The target is a bacterial transposase IS200-like domain-containing protein, with the sequence MSRPLRLEFPESLHHVSSRGNARQDIFRDDTDRELFVALLGTCVKRFDWTVTAYVLMSNHVHLVIQLTSETLSRGMKWLNGKYAQAFNRRHRRGGHLFQGRPDMRLVTSCSIR

The starting binder is a nanobody with the sequence QVQLVESGGGLVQAGGSLRLSCTASGRIDGVNVMAWFRQAPGKERDRVSAIKWSGKRTWYHDSVKGRFTISRDNAKNTVYLQMNSLKPEDTAVYYCAAPFLFFGEPGTPKYYWGQGTQVTVSS

This is the structural model for those sequences.
């Protein structure tokens, strides 16, 4: 019976995706997912984001975030960097976890019709 | 992991005022929005108002704009709903709510809910 809080704050809505390098898994188990969600929560508070949806697939993540656009790149850099560091430490690997920078797209009403 | 406790409900005549309080405790690190919902008898729970913990943004349902004011006291982890010019149609159980992140498929933020406080507006 509970409904998600509808995002009617006067902030832009963005779709963000991050993908594992060479389509490798970025989440190997639920502990990894829990860590990512915890870091996302910290990021939400630091950058005043509102997350309306998120999908944690094995080799990529999608987020729908309402925020001021100034914080998106900086916040995603922090989030993915912290997660990659923790993932590499936990799984004793090195190198880049994510393929490049996250794909960030403004969600506009122009595409509703 | 987050407890929300509402207070301040009661019986009031139309045109009157009430102030609701919601105090948050527990693991509130990821909570940055607090909201009020209400549920009238036989109806679904509906959004009333919301506030960012930063204090920079507020939101009001059209039916309460100009009559209700949401505010916060971060030192007390408390959100208030000042309800003025109350009408019989404002009669409902009022719930404080906070979205939190929970992993899963599909991932939609869930809510922590208070137990609710009854507001009854007599004509």
């Amino acid at each position: 019976m509970s409904r998600p809080l509808r995002l009617e704050f006067p902030e832009s809505l963005h779709h963000v995706s991050s993908r594992g390098n060479a389509r490798q898994d970025i989440f190997r188990d639920d502990t990894d997912r829990e860590l990512f969600v915890a870091l996302l929560g910290t990021c939400v508070k630091r950058f005043d984001w509102t997350v309306t949806a998120y999908v944690l697939m094995s080799n990529h993540v999608h987020l729908v975030i309402q925020l001021t656009s100034e914080t998106l790149s900086r916040g995603m850099k922090w989030l993915n960097g912290k997660y990659a560091q923790a993932f590499n430490r936990r799984h004793r690997r090195g190198g880049h976890l994510f393929q490049g920078r996250p794909d960030m797209r403004l969600v506009t009403s122009c595409s509703i019709r | 992991q987050v407890q929300l406790v509402e207070s301040g409900g009661g019986l009031v005549q139309a045109g009157g005022s009430l102030r609701l309080s919601c105090t948050a405790s527990g693991r509130i690190d990821g909570v940055n929005v607090m909201a009020w919902f209400r549920q009238a008898p036989g109806k679904e729970r509906d959004r009333v108002s919301a506030i960012k913990w930063s204090g920079k943004r507020t939101w009001y349902h059209d039916s309460v704009k100009g009559r209700f004011t949401i505010s916060r006291d971060n030192a007390k982890n408390t959100v208030y709903l000042q309800m003025n010019s109350l009408k019989p149609e404002d009669t409902a159980v009022y719930y404080c709510a906070a979205p939190f992140l929970f992993f899963g498929e599909p991932g939609t933020p869930k809510y922590y809910w208070g137990q609710g406080t009854q507001v009854t507006v007599s004509s």

Residues are numbered sequentially along each chain, without an antibody numbering scheme. The site on the target combines a loop from Leu5 to Glu11, a helix bearing Val37, Ala38, Gly41, Val44 and Lys45, and a stretch running from Asp48 into the strand Thr50 to Tyr54. The nanobody meets it with all three CDRs and part of its framework. All structures and binding outcomes here are computed, and none has been tested by experiment. Each variant is made from, and compared with, the best design so far, called the incumbent.

The first variant combines I51T in CDR2 with L101V in CDR3. Ile51 only grazes the target's Phe9, whereas Leu101 rests against its Leu40, Val51 and Tyr54. The variant is predicted to bind worse, and it cannot be placed reliably on the target. Valine may be too short for that hydrophobic patch, but the two swaps cannot be separated.

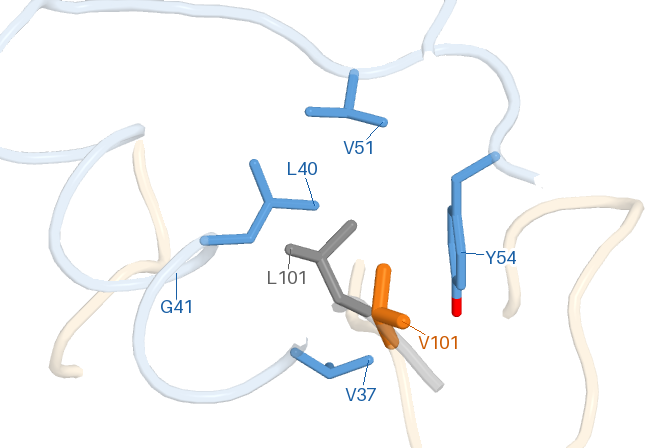
L101V overlaid on the earlier pose, with the old side chain in gray, the new one in orange and target residues, including Leu40, Val51 and Tyr54, in blue. Only one of the repeated predictions is pictured each time, with dashes for its possible hydrogen bonds; the text follows the consensus of the predictions, so the two can differ.

L101Y changes the same leucine alone, putting an aromatic side chain where it meets the target's Leu40, Val51 and Tyr54. Predicted affinity decreases, again without a dependable pose. Together, these variants suggest that the starting interface favors the shape of leucine over a shorter or a bulkier residue.

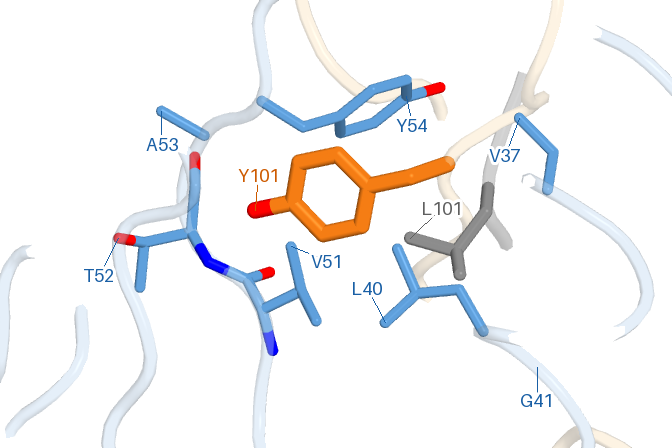
L101Y overlaid on the earlier pose, near target Leu40, Val51 and Tyr54.

The next variant pairs N32Q in CDR1 with Y111D in CDR3. Asn32 touches the target's Val44 and hydrogen bonds to its Trp49 backbone, while Tyr111 lies against target Leu5 and bonds to that residue's backbone. The pair is predicted to stabilize the complex greatly and becomes the incumbent. Gln32 keeps target Val44, adds Thr50 and moves its hydrogen bond to the Val51 backbone. Asp111 has no lasting partner, and the binder's Leu101 leaves target Leu40 and Val51. The longer amide plausibly reaches the strand more easily, although neither swap is tested alone.

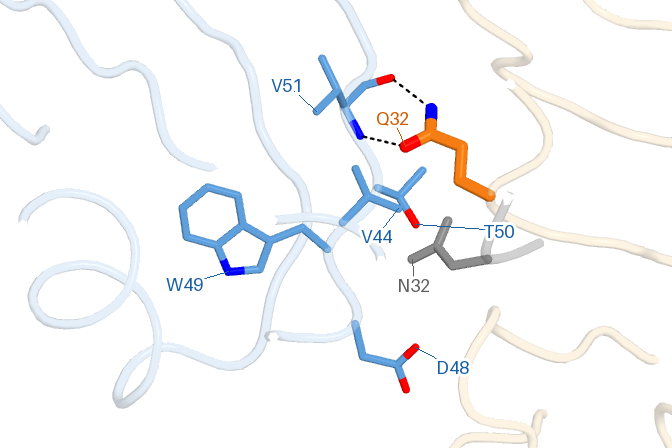
N32Q beside target Val44, Trp49, Thr50 and Val51.

R57P replaces a CDR2 arginine that contacts the target's Phe9 and Asp48, hydrogen bonds to its Pro10 backbone and forms a salt bridge with its Glu11. Predicted affinity is much lower. Pro57 makes no persistent contact, the pose shifts, and the binder's Val33 and Ala50 lose target Phe9. Proline offers neither charge nor hydrogen bond donors to this acidic patch, and it may also distort CDR2.

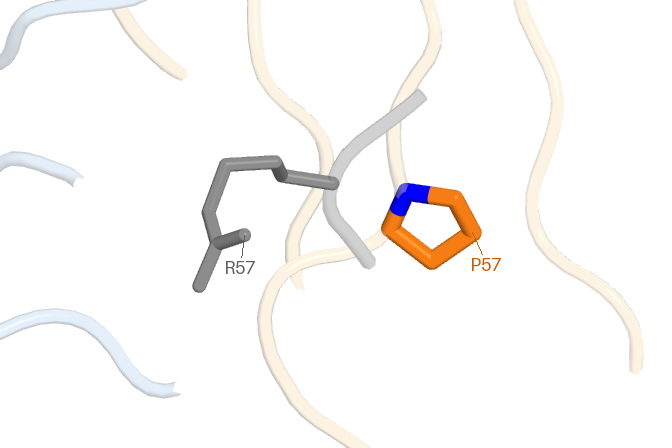
R57P, with the earlier binder overlaid on the new pose and no target residue near enough to be drawn.

D111G removes the side chain of the binder's Asp111, which has no regular contact with the target at this stage. The swap is predicted to be harmful. Gly111 likewise finds no partner, although the binder's Trp113 now touches target Met1. The contacts do not explain the result; glycine may simply loosen the base of CDR3.

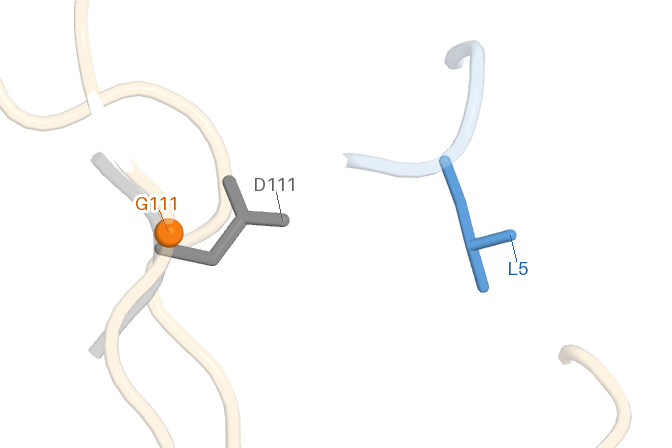
D111G near target Leu5.

K52L in CDR2 is tried with F100S in CDR3. Lys52 lies against the target's Phe9, forms a salt bridge with its Glu11 and hydrogen bonds to its Thr50 and Asp48 backbone. Phe100 covers target Thr50 and Thr52. This variant is predicted to bind far worse, and no trustworthy pose emerges. Losing a well-paired charge, an aromatic surface or both could account for that.

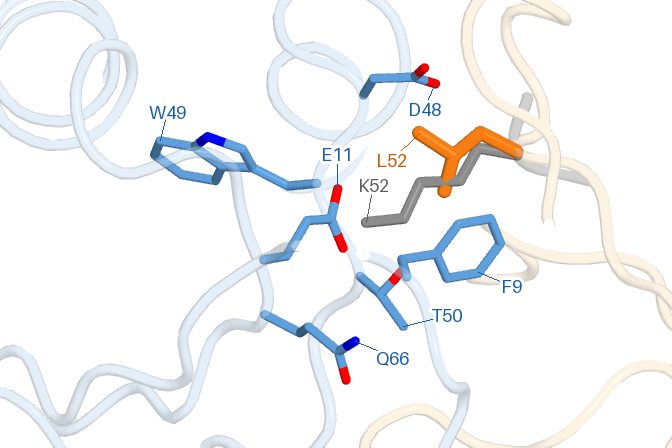
K52L overlaid on the earlier pose, among target Phe9, Glu11, Asp48 and Thr50.

G55S and P106S introduce serines into CDR2 and CDR3. Gly55 has no consistent contact, and Pro106 only brushes the target's Tyr54. Predicted affinity increases, and both swaps are carried forward. Ser55 hydrogen bonds to target Asp48, while Ser106 remains marginal. Nearby, the binder's Arg57 gains a salt bridge to that aspartate and Ser54 moves against target Lys45, although Lys52, Ser54 and Arg57 give up earlier hydrogen bonds. Rearranged polar contacts around target Asp48 are a plausible source of the gain, but a contribution from Ser106 cannot be excluded.

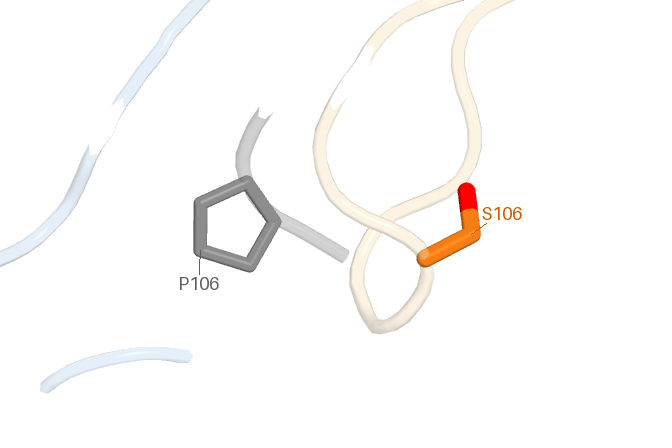
P106S, with the earlier binder overlaid on the new pose and no target residue close enough to show.

Two CDR3 swaps follow, E105R and T108V. Glu105 holds no steady partner, and Thr108 skims the target's Thr52 and Tyr54. Predicted affinity is essentially unchanged, so the incumbent stays. Arg105 reaches target Asp30 and Glu34, forming a salt bridge with the former, while Val108 just grazes target Arg3. A salt bridge at the rim may earn little because water already solvates both charges.

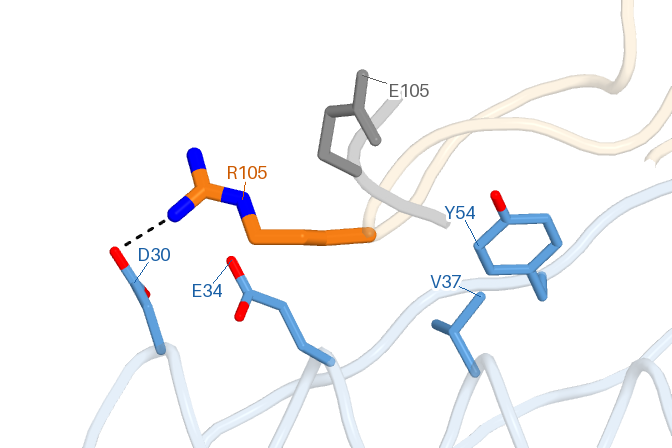
E105R near target Asp30, Glu34, Val37 and Tyr54.

E105R is next combined with F100V, which shrinks the binder's ring lying over target Thr50 and Thr52. The combination is predicted to destabilize the complex. Val100 loses touch with the target, and the binder's Pro109 leaves target Ala53. Arg105 pairs with target Asp30 and makes a backbone hydrogen bond with Leu56, but also approaches the like charge of Arg33. The uncovered strand is one likely cost, and repulsion may be another.

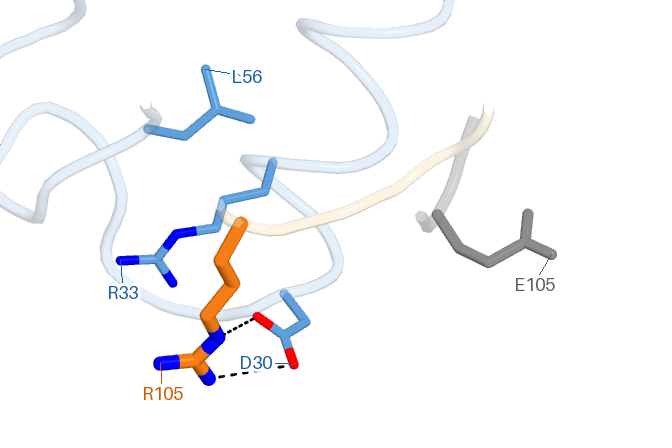
E105R near target Asp30, Arg33 and Leu56, with the earlier binder overlaid on the new pose.

Tested alone, E105R again replaces the binder's unengaged glutamate. The swap is predicted to be harmless but no help, and it is not kept. Arg105 forms salt bridges with target Asp30 and Glu34, showing that added contacts need not improve a prediction. Its neutrality also points to F100V as the likelier liability in the preceding variant.

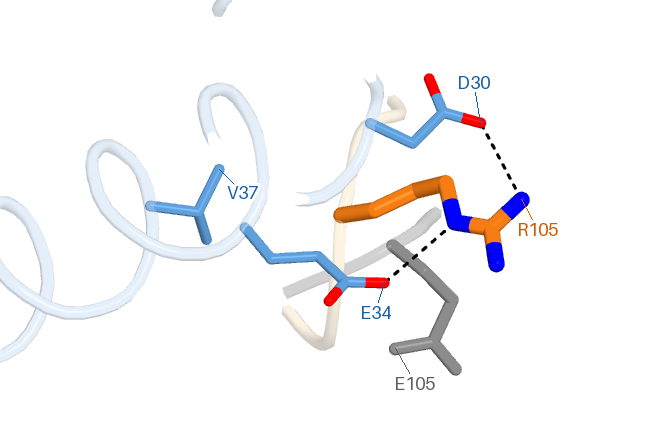
E105R beside target Asp30, Glu34 and Val37.

K52Y is paired with P99H. The binder's Lys52 contacts target Phe9 and Asp48 and bonds with Glu11 and Thr50, whereas Pro99 in CDR3 has no stable contact. Predicted affinity decreases sharply, and the binder's placement becomes uncertain. Tyrosine, like leucine before it, cannot supply the salt bridge, which suggests that the lysine matters. Each replacement comes with another swap, however, and losing Pro99 could itself reshape CDR3.

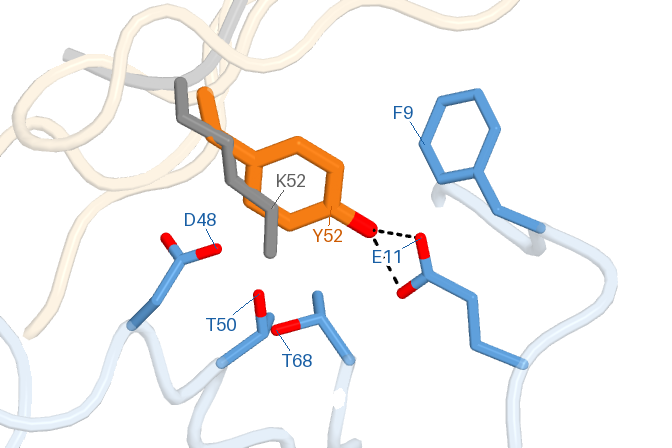
K52Y among target Phe9, Glu11, Asp48, Thr50 and Thr68.

F102L alters a CDR3 ring that sits against the target's Val37, Gly41 and Tyr54. The variant is predicted to bind better and takes over as the incumbent. Leu102 keeps target Tyr54 and trades the helix contacts for Val51 on the strand. The binder's Phe100 also gains target Leu7, and Phe103 gains target Ala38. A smaller, flexible hydrophobic side chain seems to let the whole loop settle more closely.

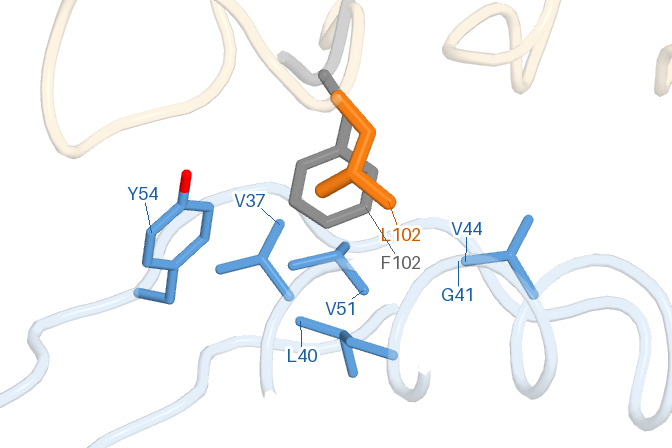
F102L among target Val37, Gly41, Val51 and Tyr54.

The next swaps are W59K in CDR2 and G107Y in CDR3. Trp59 lies across the target's Glu8 and Phe9, and Gly107 makes only slight contact with its Tyr54. The pair is predicted to be very harmful. Lys59 retains only target Phe9, while Tyr107 rests on target Tyr54 and forms a backbone hydrogen bond with it. The pose shifts, returning the binder's Leu101 to its original patch but pulling Phe100 from target Leu7 and Thr50. Either the lost indole or the added bulk could displace the binder.

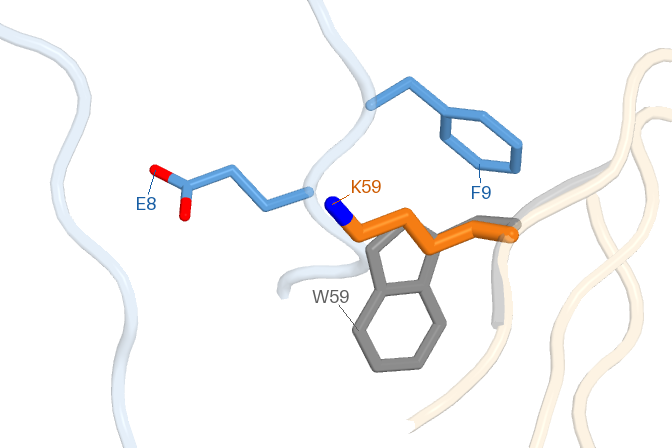
W59K beside target Glu8 and Phe9.

R57P returns, now with G107L. The binder's Arg57 has salt bridges to target Glu11 and Asp48, and Gly107 lightly meets target Tyr54. Predicted affinity falls far below the incumbent's. Pro57 touches target Phe9 and Leu107 touches target Arg33, but the arginine's salt bridges vanish and the binder's Lys52 loses its hydrogen bond to target Thr50. Since R57P is already costly alone, the effect of Leu107 remains unclear.

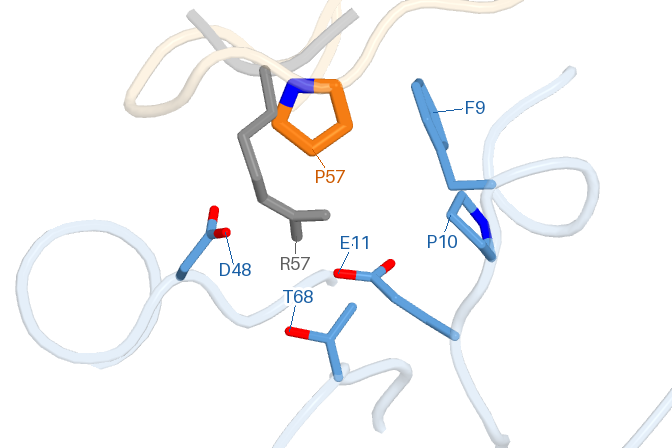
R57P near target Phe9, Glu11 and Asp48.

Q32A and D111E revisit positions changed earlier. The binder's Gln32 contacts target Val44, Thr50 and Val51 and hydrogen bonds to the Val51 backbone, while Asp111 now rests against target Leu5. These swaps are predicted to destabilize the complex severely. Ala32 hardly reaches the target, Glu111 only brushes target Pro4, and the binder's Phe103 leaves target Val37 and Ala38. The result fits an anchoring role for the glutamine, though the longer acid may share responsibility.

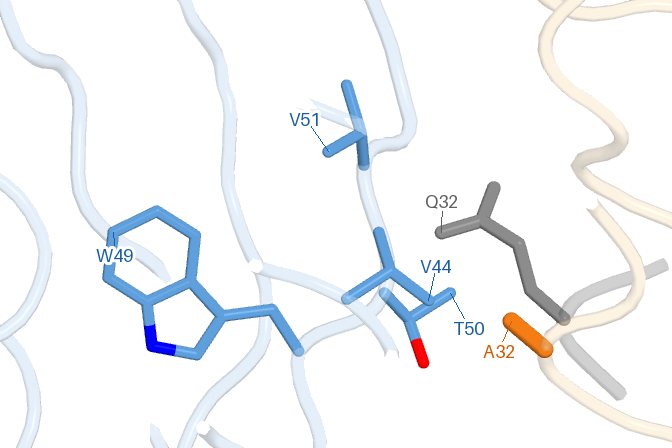
Q32A beside target Val44, Trp49, Thr50 and Val51.

A50D in CDR2 is combined with T108V. Ala50 sits against the target's Phe9, and Thr108 against its Ala53. The variant is predicted to bind much worse. Asp50 still meets target Phe9, and Val108 skims target Tyr54. The binder's Lys52 switches its salt bridge from target Glu11 to Asp48, and Pro109 loses target Val51. T108V appeared tolerable in an earlier background, so the likelier cause is a carboxylate pressed against an aromatic ring in an already acidic region.

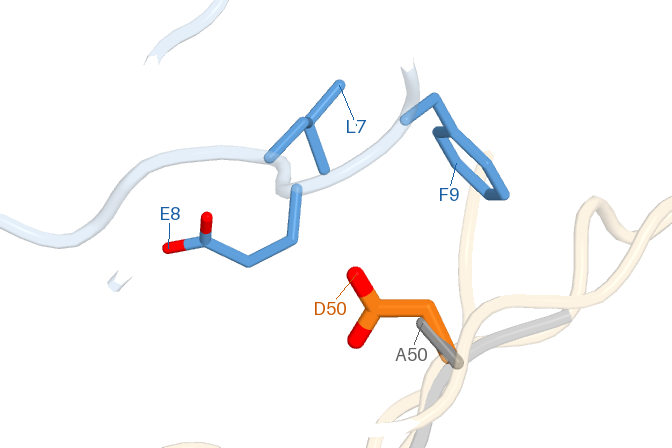
A50D near target Leu7, Glu8 and Phe9.

A50N and R57W both fall in CDR2, where Ala50 touches target Phe9 and Arg57 pairs with target Glu11 and Asp48. Predicted affinity is far lower. Asn50 contacts target Ile112 instead, and Trp57 lies against target Pro10, Asp48 and Thr68 without salt bridges. The binder's Ser55 loses its hydrogen bond to target Asp48, and Trp59 leaves target Phe9. Aromatic bulk appears a poor substitute for the charge, although a polar residue at position 50 may also contribute.

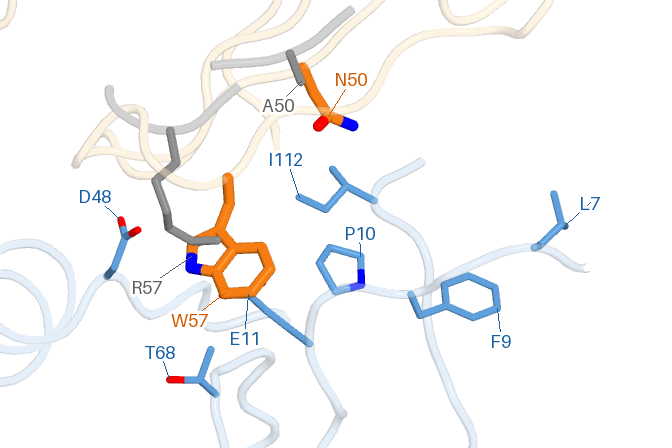
R57W and A50N, with target Phe9, Pro10, Glu11, Asp48, Thr68 and Ile112.

The best design overall carries N32Q, G55S, F102L, P106S and Y111D. It is predicted to bind far better than the starting nanobody, with a confidently modelled interface. Its sequence is QVQLVESGGGLVQAGGSLRLSCTASGRIDGVQVMAWFRQAPGKERDRVSAIKWSSKRTWYHDSVKGRFTISRDNAKNTVYLQMNSLKPEDTAVYYCAAPFLLFGESGTPKDYWGQGTQVTVSS

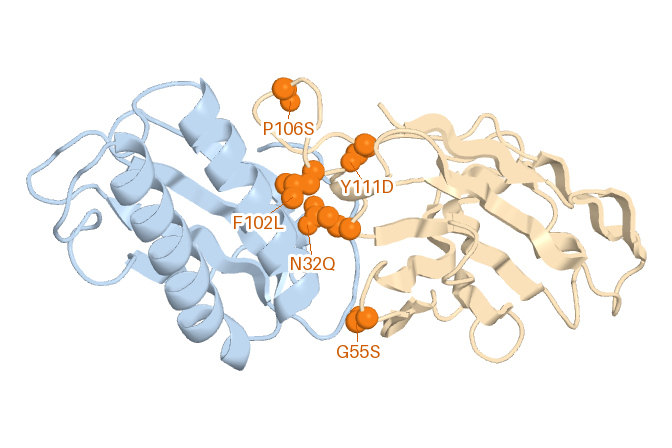
The final complex, with the target in pale blue, the binder in pale orange and side chains that differ from the start as orange spheres.

Against this target, the predictions favor a polar CDR2 network beside a hydrophobic CDR3. The target's Glu11 and Asp48 are best met by positive side chains at binder positions 52 and 57, supported by a serine at 55. Its Phe9 suits a small nonpolar residue at 50 and a tryptophan at 59. A glutamine at 32 reaches the backbone of the target's strand, while an aromatic ring at 100, a leucine at 102 and the unchanged Pro109 cover that strand, and Phe103 meets the helix. Aspartate is preferred to glycine at 111, for reasons that remain unclear.

The predictions argue against proline at 57 and tyrosine at 101. With less certainty, because the swaps come in pairs, they also disfavor removing the charge at 52, shortening residues 32 or 100, placing a polar side chain at 50 and adding bulk at 107. Extra salt bridges from position 105 to the rim of the site bring no predicted benefit.